Engineer: The target is a type II toxin-antitoxin system mRNA interferase toxin of the RelE/StbE family, from Candidatus Uhrbacteria.

Target sequence: MDIVYQPMFLRRLKALTPTVQATVIAKVLLFADLKNHQTLGVHKLHGRLKDRYGFSVTPSIRIVFCYTTTKPREAHLLTVGPHDVYDT

Starting nanobody, numbered sequentially along the chain: QVQLQESGGGLVQAGDSLRLSCAASGRTYFINAMGWFRQAPGKEREFVAGIKWFSGRTHYADFVKGRFTISRDNVKNTVYLQMNSLKPEDTAVYYCAAGLNGYRPNAEEGYDYWGQGTQVTVSS

Computed backbone of the complex, before any changes:
Amino acid sequence: MDIVYQPMFLRRLKALTPTVQATVIAKVLLFADLKNHQTLGVHKLHGRLKDRYGFSVTPSIRIVFCYTTTKPREAHLLTVGPHDVYDT
Amino acid sequence: QVQLQESGGGLVQAGDSLRLSCAASGRTYFINAMGWFRQAPGKEREFVAGIKWFSGRTHYADFVKGRFTISRDNVKNTVYLQMNSLKPEDTAVYYCAAGLNGYRPNAEEGYDYWGQGTQVTVSS
């Protein structure tokens, strides 16, 4: 599955430490293969984040993304950071 | 702040093979696509092959016709171009390119960083 970085995702990724950046990229590589989505804990978000999805990179770092309606379908990575990324 | 270094170019005979390499260094964590372009003397630079970094999805120019294969090594942040059945018309400077957001993998506008190029010369 193709991945697209959104501007906020890139900004927040750049603000993480190099070790956490490497961990995020390793998880995005796994995420690009749909077979890994259950193991990664990919789940639908609710409330103002409807039509959004999330998964954990570490116990404290999460990614928020959406799917496109295109063929083939893409995943747009919207933001990354502490668990409070789901609150905004 | 990504630097790209091509290697593997040279002089070969028609029908020979070459493998080009391109190593990315610097702030590589945001690379989402890499590709190869080429420029023959007196011609405009043209797309050869591209790969989306995370999916591994590949794109090729029509003139490649299965002769070239792009591949990647995620651990080394390196992309390869295996060139088989080389023809004199493949003679060009080959440029490595890297893109940040993964759009337009077959166009120059999809790439933000460029290498210095490596010469490939195919004699008849």

Analyst: Every structure and binding outcome here is a computer prediction, not a measurement.

Engineer: With the starting nanobody as the reference, what do N32→I in CDR1 and L100→I in CDR3 do?

Analyst: The pair is predicted to be very damaging, and no reliable complex emerges. In the reference, N32 hydrogen-bonds to the backbone of target I3 and rests against target Y5, which L100 only grazes. Isoleucine's side chain cannot form that bond, so I suspect position 32, though the swaps come together.

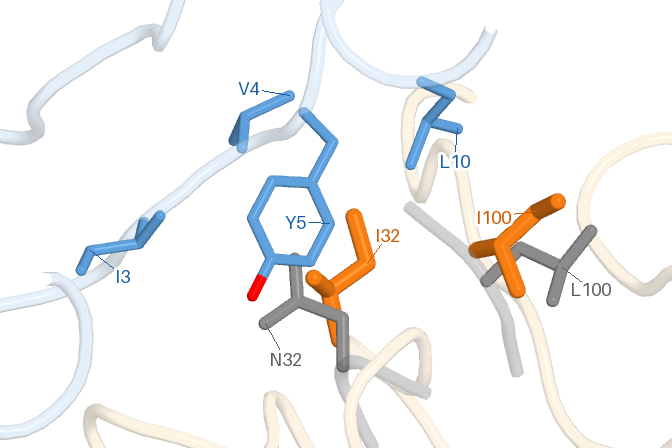
N32→I and L100→I near target I3, V4, Y5 and L10, with old side chains gray, new ones orange and target residues blue. The close-ups each come from a single predicted structure, whose polar contacts are dashed; only those that persist from model to model count as bonds in the text.

Engineer: What about F30→G with I31→P, both in CDR1?

Analyst: They are predicted to be harmless, scoring about level with the reference, which stays. F30's packing against target L10 and K14 goes, but G30 makes a backbone hydrogen bond to target Y5, perhaps compensating. I31 hardly reaches the target, and P31 has no lasting contact.

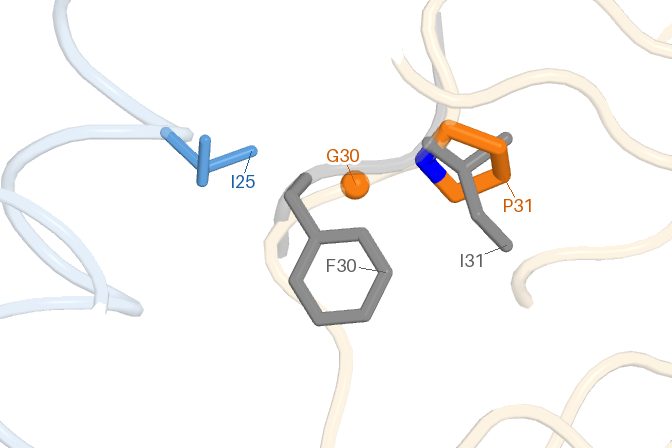
F30→G and I31→P near target I25, with the old binder laid onto the new pose.

Engineer: And Y29→H in CDR1 with F54→K in CDR2?

Analyst: Predicted binding is far weaker, with no dependable pose. The binder's Y29 lies against target L13, K14, Q21 and I25, and its backbone bonds to target Y5. F54 sits among target I3, Y5, I25, V28 and L29. A charged lysine seems ill suited to that greasy patch, although histidine may contribute too.

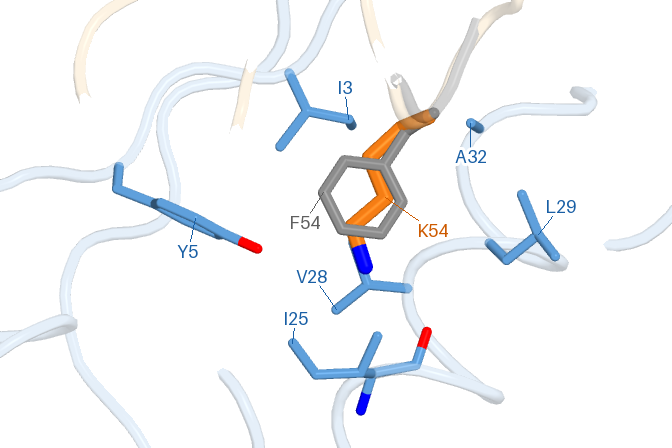
F54→K among target I3, Y5, I25, V28 and L29, with the variant laid onto the earlier pose.

Engineer: How does Y29→D fare alongside N101→I in CDR3?

Analyst: This candidate scores far below the reference and finds no convincing placement. Aspartate replaces a broad ring with a short, charged group that probably covers target L13 and I25 poorly. N101 only brushes target I3, V4 and Y5, so its contacts say little about isoleucine's share.

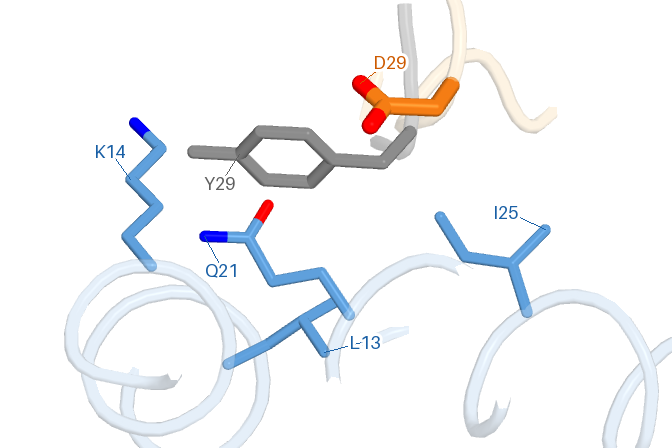
Y29→D beside target L13, K14, Q21 and I25.

Engineer: Suppose the swaps are Y29→R and L100→I.

Analyst: They are predicted to be tolerated, with no real gain, so the reference stands. R29 keeps contact with target Q21 and I25 and bonds to the backbone of target P18. I100 reaches target L10, F30 adds target L13 and Q21, and N101 pairs backbone to backbone with target Y5. However, binder K52 loses its salt bridge to target D2, and framework N74 leaves target L29. Since L100→I is acceptable here, N32→I looks the likelier problem earlier.

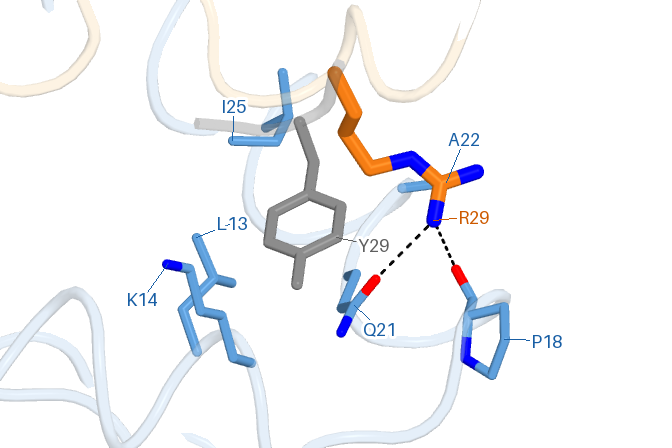
Y29→R near target L13, K14, P18, Q21, A22 and I25.

Engineer: What happens with K52→L in CDR2 and N101→V?

Analyst: The combination is predicted to be very harmful, leaving the pose unresolved. K52 lies against target D2 and pairs with its charge, which leucine cannot do. Yet the previous candidate loses that bridge at no net cost, so valine may matter as well. Its branched side chain could constrain CDR3.

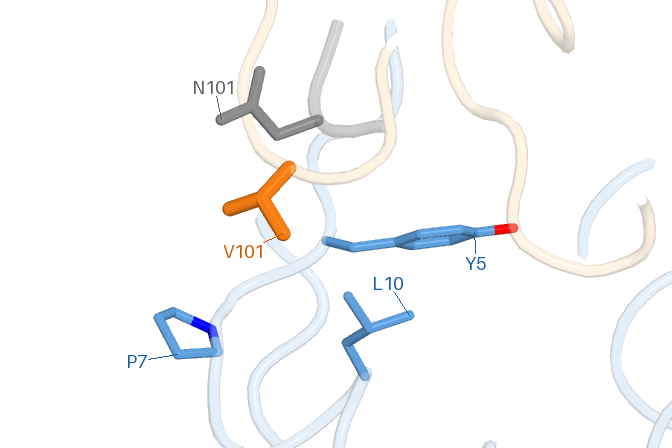
N101→V near target Y5, P7 and L10.

Engineer: How about Y29→S with S55→D in CDR2?

Analyst: Predicted binding is much weaker, and the complex is too uncertain to read. S55 touches target M1 and hydrogen-bonds to target D2, so aspartate would put like charges together. Serine at 29 also gives up most of the ring's packing surface. Either could be responsible.

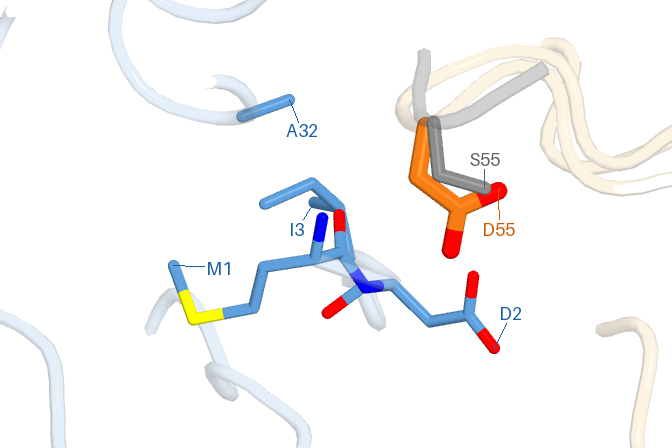
S55→D near target M1, D2, I3 and A32, with the variant laid onto the earlier pose.

Engineer: And Y29→L with L100→V?

Analyst: Their score is about even with the reference, which is kept. Binder L29 holds target Q21 and I25, suggesting that an aromatic ring is optional there. V100 meets target L10, F30 gains target L13, and N101 makes the backbone bond to target Y5. Against that, K52's bridge to target D2, S55's contact with target M1 and N74's with target L29 disappear.

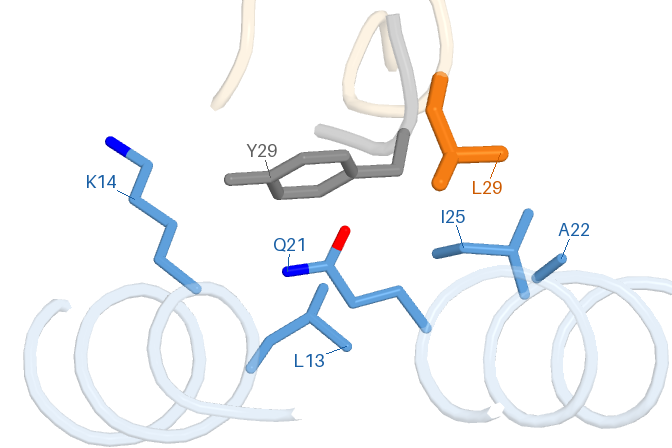
Y29→L beside target L13, K14, Q21, A22 and I25.

Engineer: What comes of N32→K with Y103→D in CDR3?

Analyst: These swaps are predicted to be severely damaging, with no trustworthy pose. Lysine is probably too long to reproduce N32's bond to the target I3 backbone, while aspartate removes the ring that rests on target V4. Their effects cannot be separated.

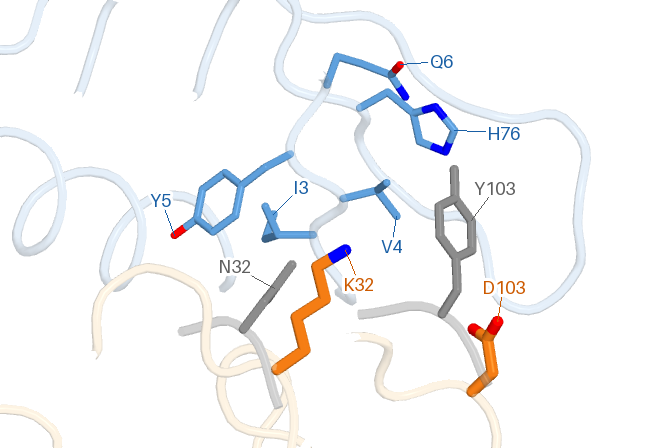
N32→K and Y103→D near target I3, V4, Y5, Q6 and H76.

Engineer: What if Y29→L is paired with N32→M?

Analyst: That scores far below the reference, and the binder has no settled position. Leucine at 29 is tolerated alongside V100, so suspicion falls on methionine. It is similar to asparagine in being flexible, but lacks the amide that bonds to the target I3 backbone.

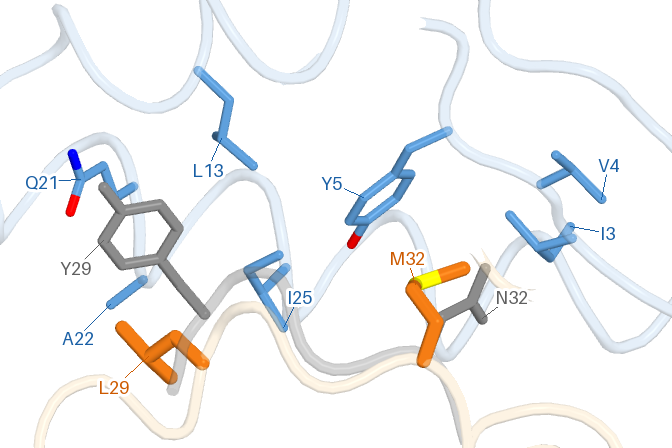
Y29→L and N32→M near target I3, V4, Y5, Q21 and I25.

Engineer: How do S55→A and Y103→R compare?

Analyst: They are predicted to be advantageous, and this candidate becomes the reference. A55 still touches target M1 but gives up serine's hydrogen bond to target D2. R103 rests on target V4 as tyrosine does, and N101 gains the backbone bond to target Y5. That bond may help, but it also appears in candidates with no gain, so the contacts explain this only partly.

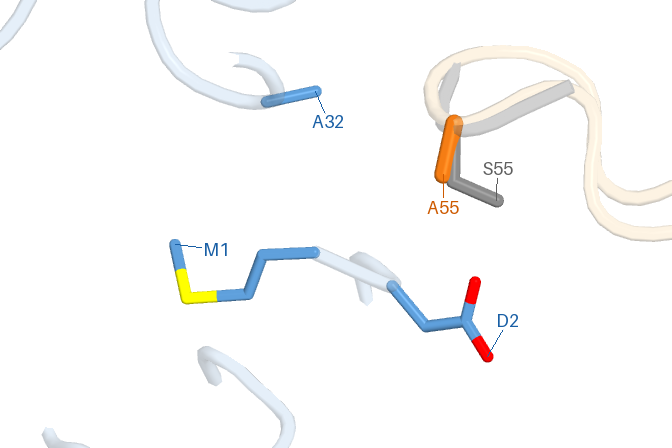
S55→A beside target M1, D2 and A32.

Engineer: On that reference, what do Y29→L and N32→H do?

Analyst: Predicted binding is far weaker. Here Y29 hydrogen-bonds to target Q21 and packs against it and I25; leucine drops the bond but adds target A22. H32 keeps the bond to the target I3 backbone and touches I3, V4 and Y5. F30 gains target Q21, while F54 loses target I3. The contacts do not clearly account for the drop, though histidine's bulk may displace F54. Keeping the hydrogen bond is apparently not enough.

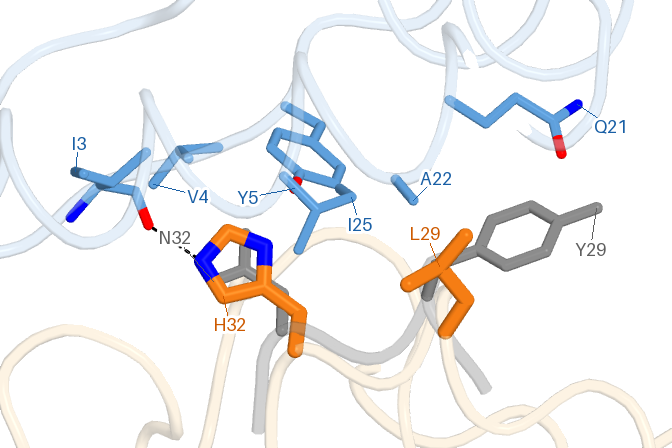
Y29→L and N32→H near target I3, V4, Y5, Q21, A22 and I25.

Engineer: And F30→Y with R57→E in CDR2?

Analyst: The pair is predicted to be very harmful. R57 lies against target P72 and forms a salt bridge with target D2, whereas E57 brings a negative charge close to that aspartate. Y30 touches target L10 in place of L13 and K14. N32's packing and N101's backbone bond with target Y5 both go. Repulsion is a plausible cause, though the tyrosine may add to it.

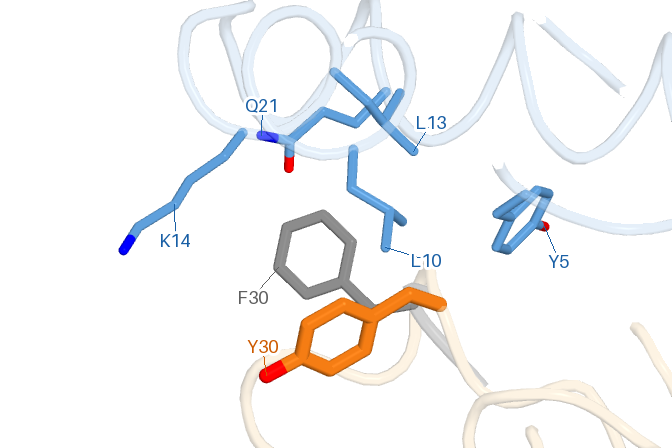
F30→Y near target Y5, L10, L13, K14 and Q21.

Engineer: What about Y29→I with K52→R?

Analyst: This candidate scores far above the reference and replaces it. I29 gives up the hydrogen bond to target Q21 but fits against target Q21, A22 and I25. K52 bridges only to target D2, while R52 packs against D2 and bridges to both it and target E74. F30 also gains target Q21, and L100 gains target L10. Arginine's broad charged tip seems well suited to the paired acids, although neither swap can take the credit alone.

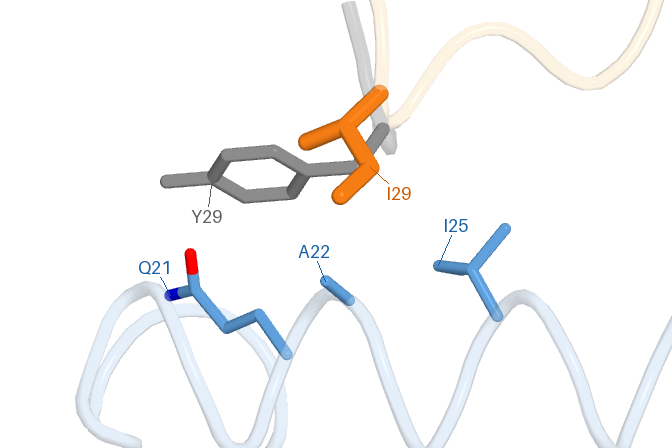
Y29→I against target Q21, A22 and I25.

Engineer: From there, how do F30→E and F54→I fare?

Analyst: Predicted binding is much weaker. I54 retains target I3 and L29 but no longer reaches Y5, I25 or V28, so it seems to underfill the hydrophobic patch. E30 touches target L10 instead of L13, K14 and Q21. Binder R27 picks up target K14 and Q21, but R57 loses target P72 and L100 loses target L10. Since glycine at 30 is tolerated earlier, I lean toward position 54 as the cause.

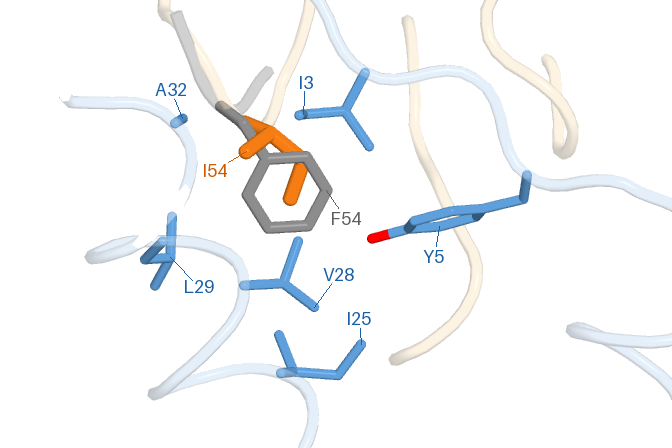
F54→I among target I3, Y5, I25, V28 and L29.

Engineer: What is the effect of R57→G with G102→P in CDR3?

Analyst: It is predicted to be very damaging, and no credible pose remains. Glycine removes R57's bridge to target D2 and its contact with target P72. G102 only skims target I3 and V4, but proline restricts the backbone and could reshape the loop beside N101.

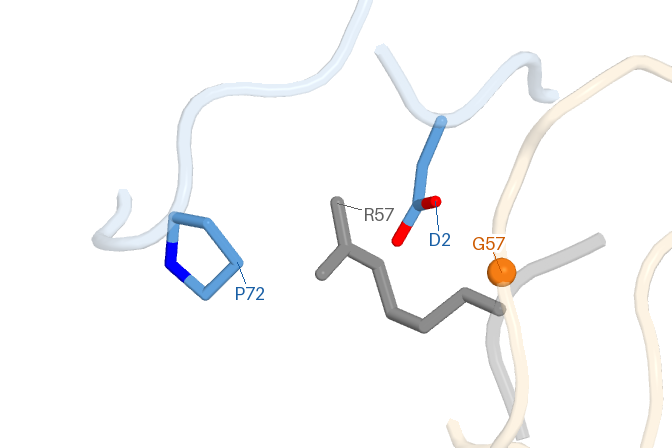
R57→G near target D2 and P72.

Engineer: And L100→E with N101→Y?

Analyst: They are predicted to be helpful, making this the new reference. E100 keeps leucine's contact with target L10 and adds a salt bridge to target K14. Y101 preserves the backbone bond to target Y5 while laying its ring against target Y5, Q6, P7 and L10. R103 loses target V4, but the added charge pairing and packing plausibly outweigh that.

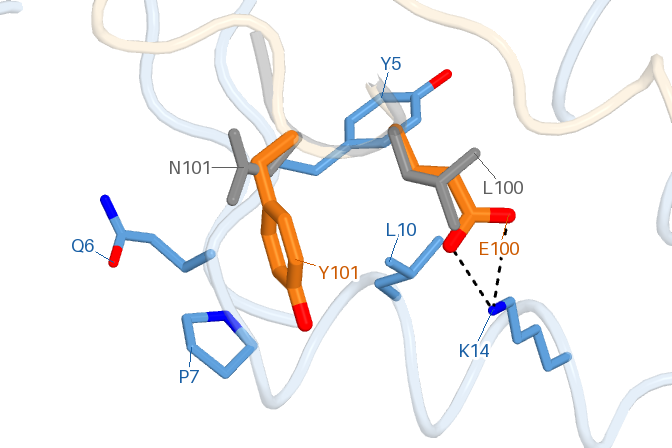
N101→Y and L100→E near target Y5, Q6, P7, L10 and K14.

Engineer: What do F54→W and G102→N do to that design?

Analyst: The candidate scores far below it. W54 still touches target I3, Y5, V28 and L29 but loses I25, and binder I29 comes away from target Q21, A22 and I25. N102 just brushes target V4, and R57 gains a bridge to target E74. The larger ring may push CDR1 off the helix, though a loop change from losing glycine is also possible.

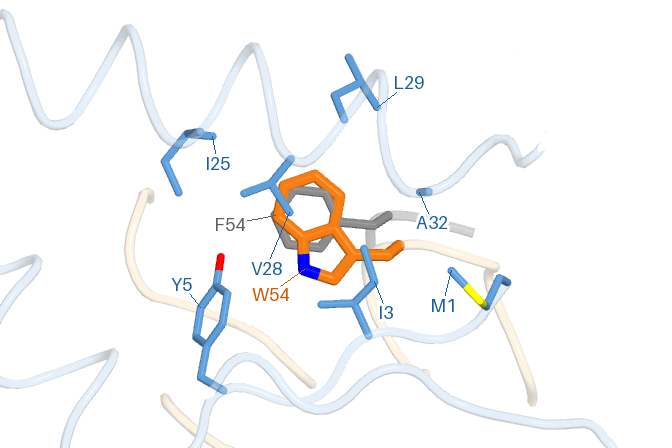
F54→W among target I3, Y5, I25, V28 and L29.

Engineer: How about N32→Q with Y101→K?

Analyst: Predicted binding is far weaker. Q32 touches target I3 and Y5 but makes no bond to the I3 backbone, perhaps because its amide sits one carbon farther out. K101 keeps the backbone bond to target Y5 but loses the ring's packing, and E100 slips off target L10. Both swaps remove something that looks useful.

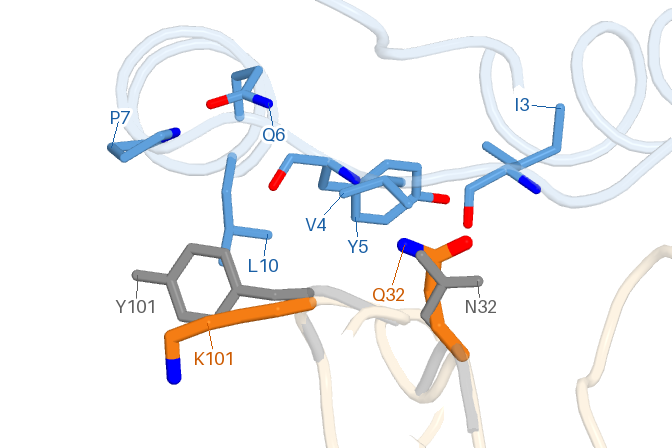
Y101→K and N32→Q near target I3, V4, Y5, Q6, P7 and L10.

Engineer: Which design is best overall?

Analyst: The one carrying Y29→I, K52→R, S55→A, L100→E, N101→Y and Y103→R. Its predicted binding is far stronger than the starting nanobody's, and its modelled interface is confident.

Its sequence is: QVQLQESGGGLVQAGDSLRLSCAASGRTIFINAMGWFRQAPGKEREFVAGIRWFAGRTHYADFVKGRFTISRDNVKNTVYLQMNSLKPEDTAVYYCAAGEYGRRPNAEEGYDYWGQGTQVTVSS

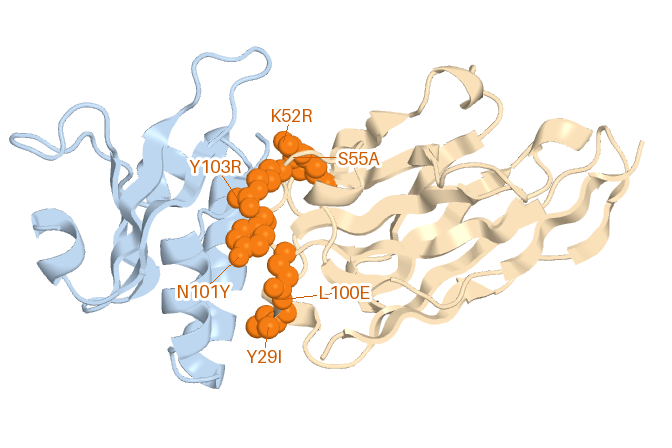
The whole final complex, with the target pale blue, the binder pale orange and side chains that differ from the start as orange spheres.

Engineer: So what does this target want from a binder?

Analyst: The predictions favor hydrogen bonds along the target's first strand, from N32 to the I3 backbone and from the backbone at 101 to Y5. They favor phenylalanine at 54, filling the patch of target I3, Y5, I25, V28 and L29. Every candidate that replaces N32 or F54 scores far lower, although each carries a second swap.

Around that core, they favor matched charges: arginines at 52 and 57 by target D2, with R52 also reaching target E74, and glutamate at 100 opposite target K14. Packing comes from tyrosine at 101 over target Y5 to L10, and isoleucine at 29 against target Q21, A22 and I25. F30 adds contact but appears less essential, and a small alanine serves at 55.

The predictions argue against acids near target D2, stripping the positive charges from 52 or 57, short polar residues at 29, and changing the size or polarity of 32 or 54. Glycine at 102 also looks safest left alone.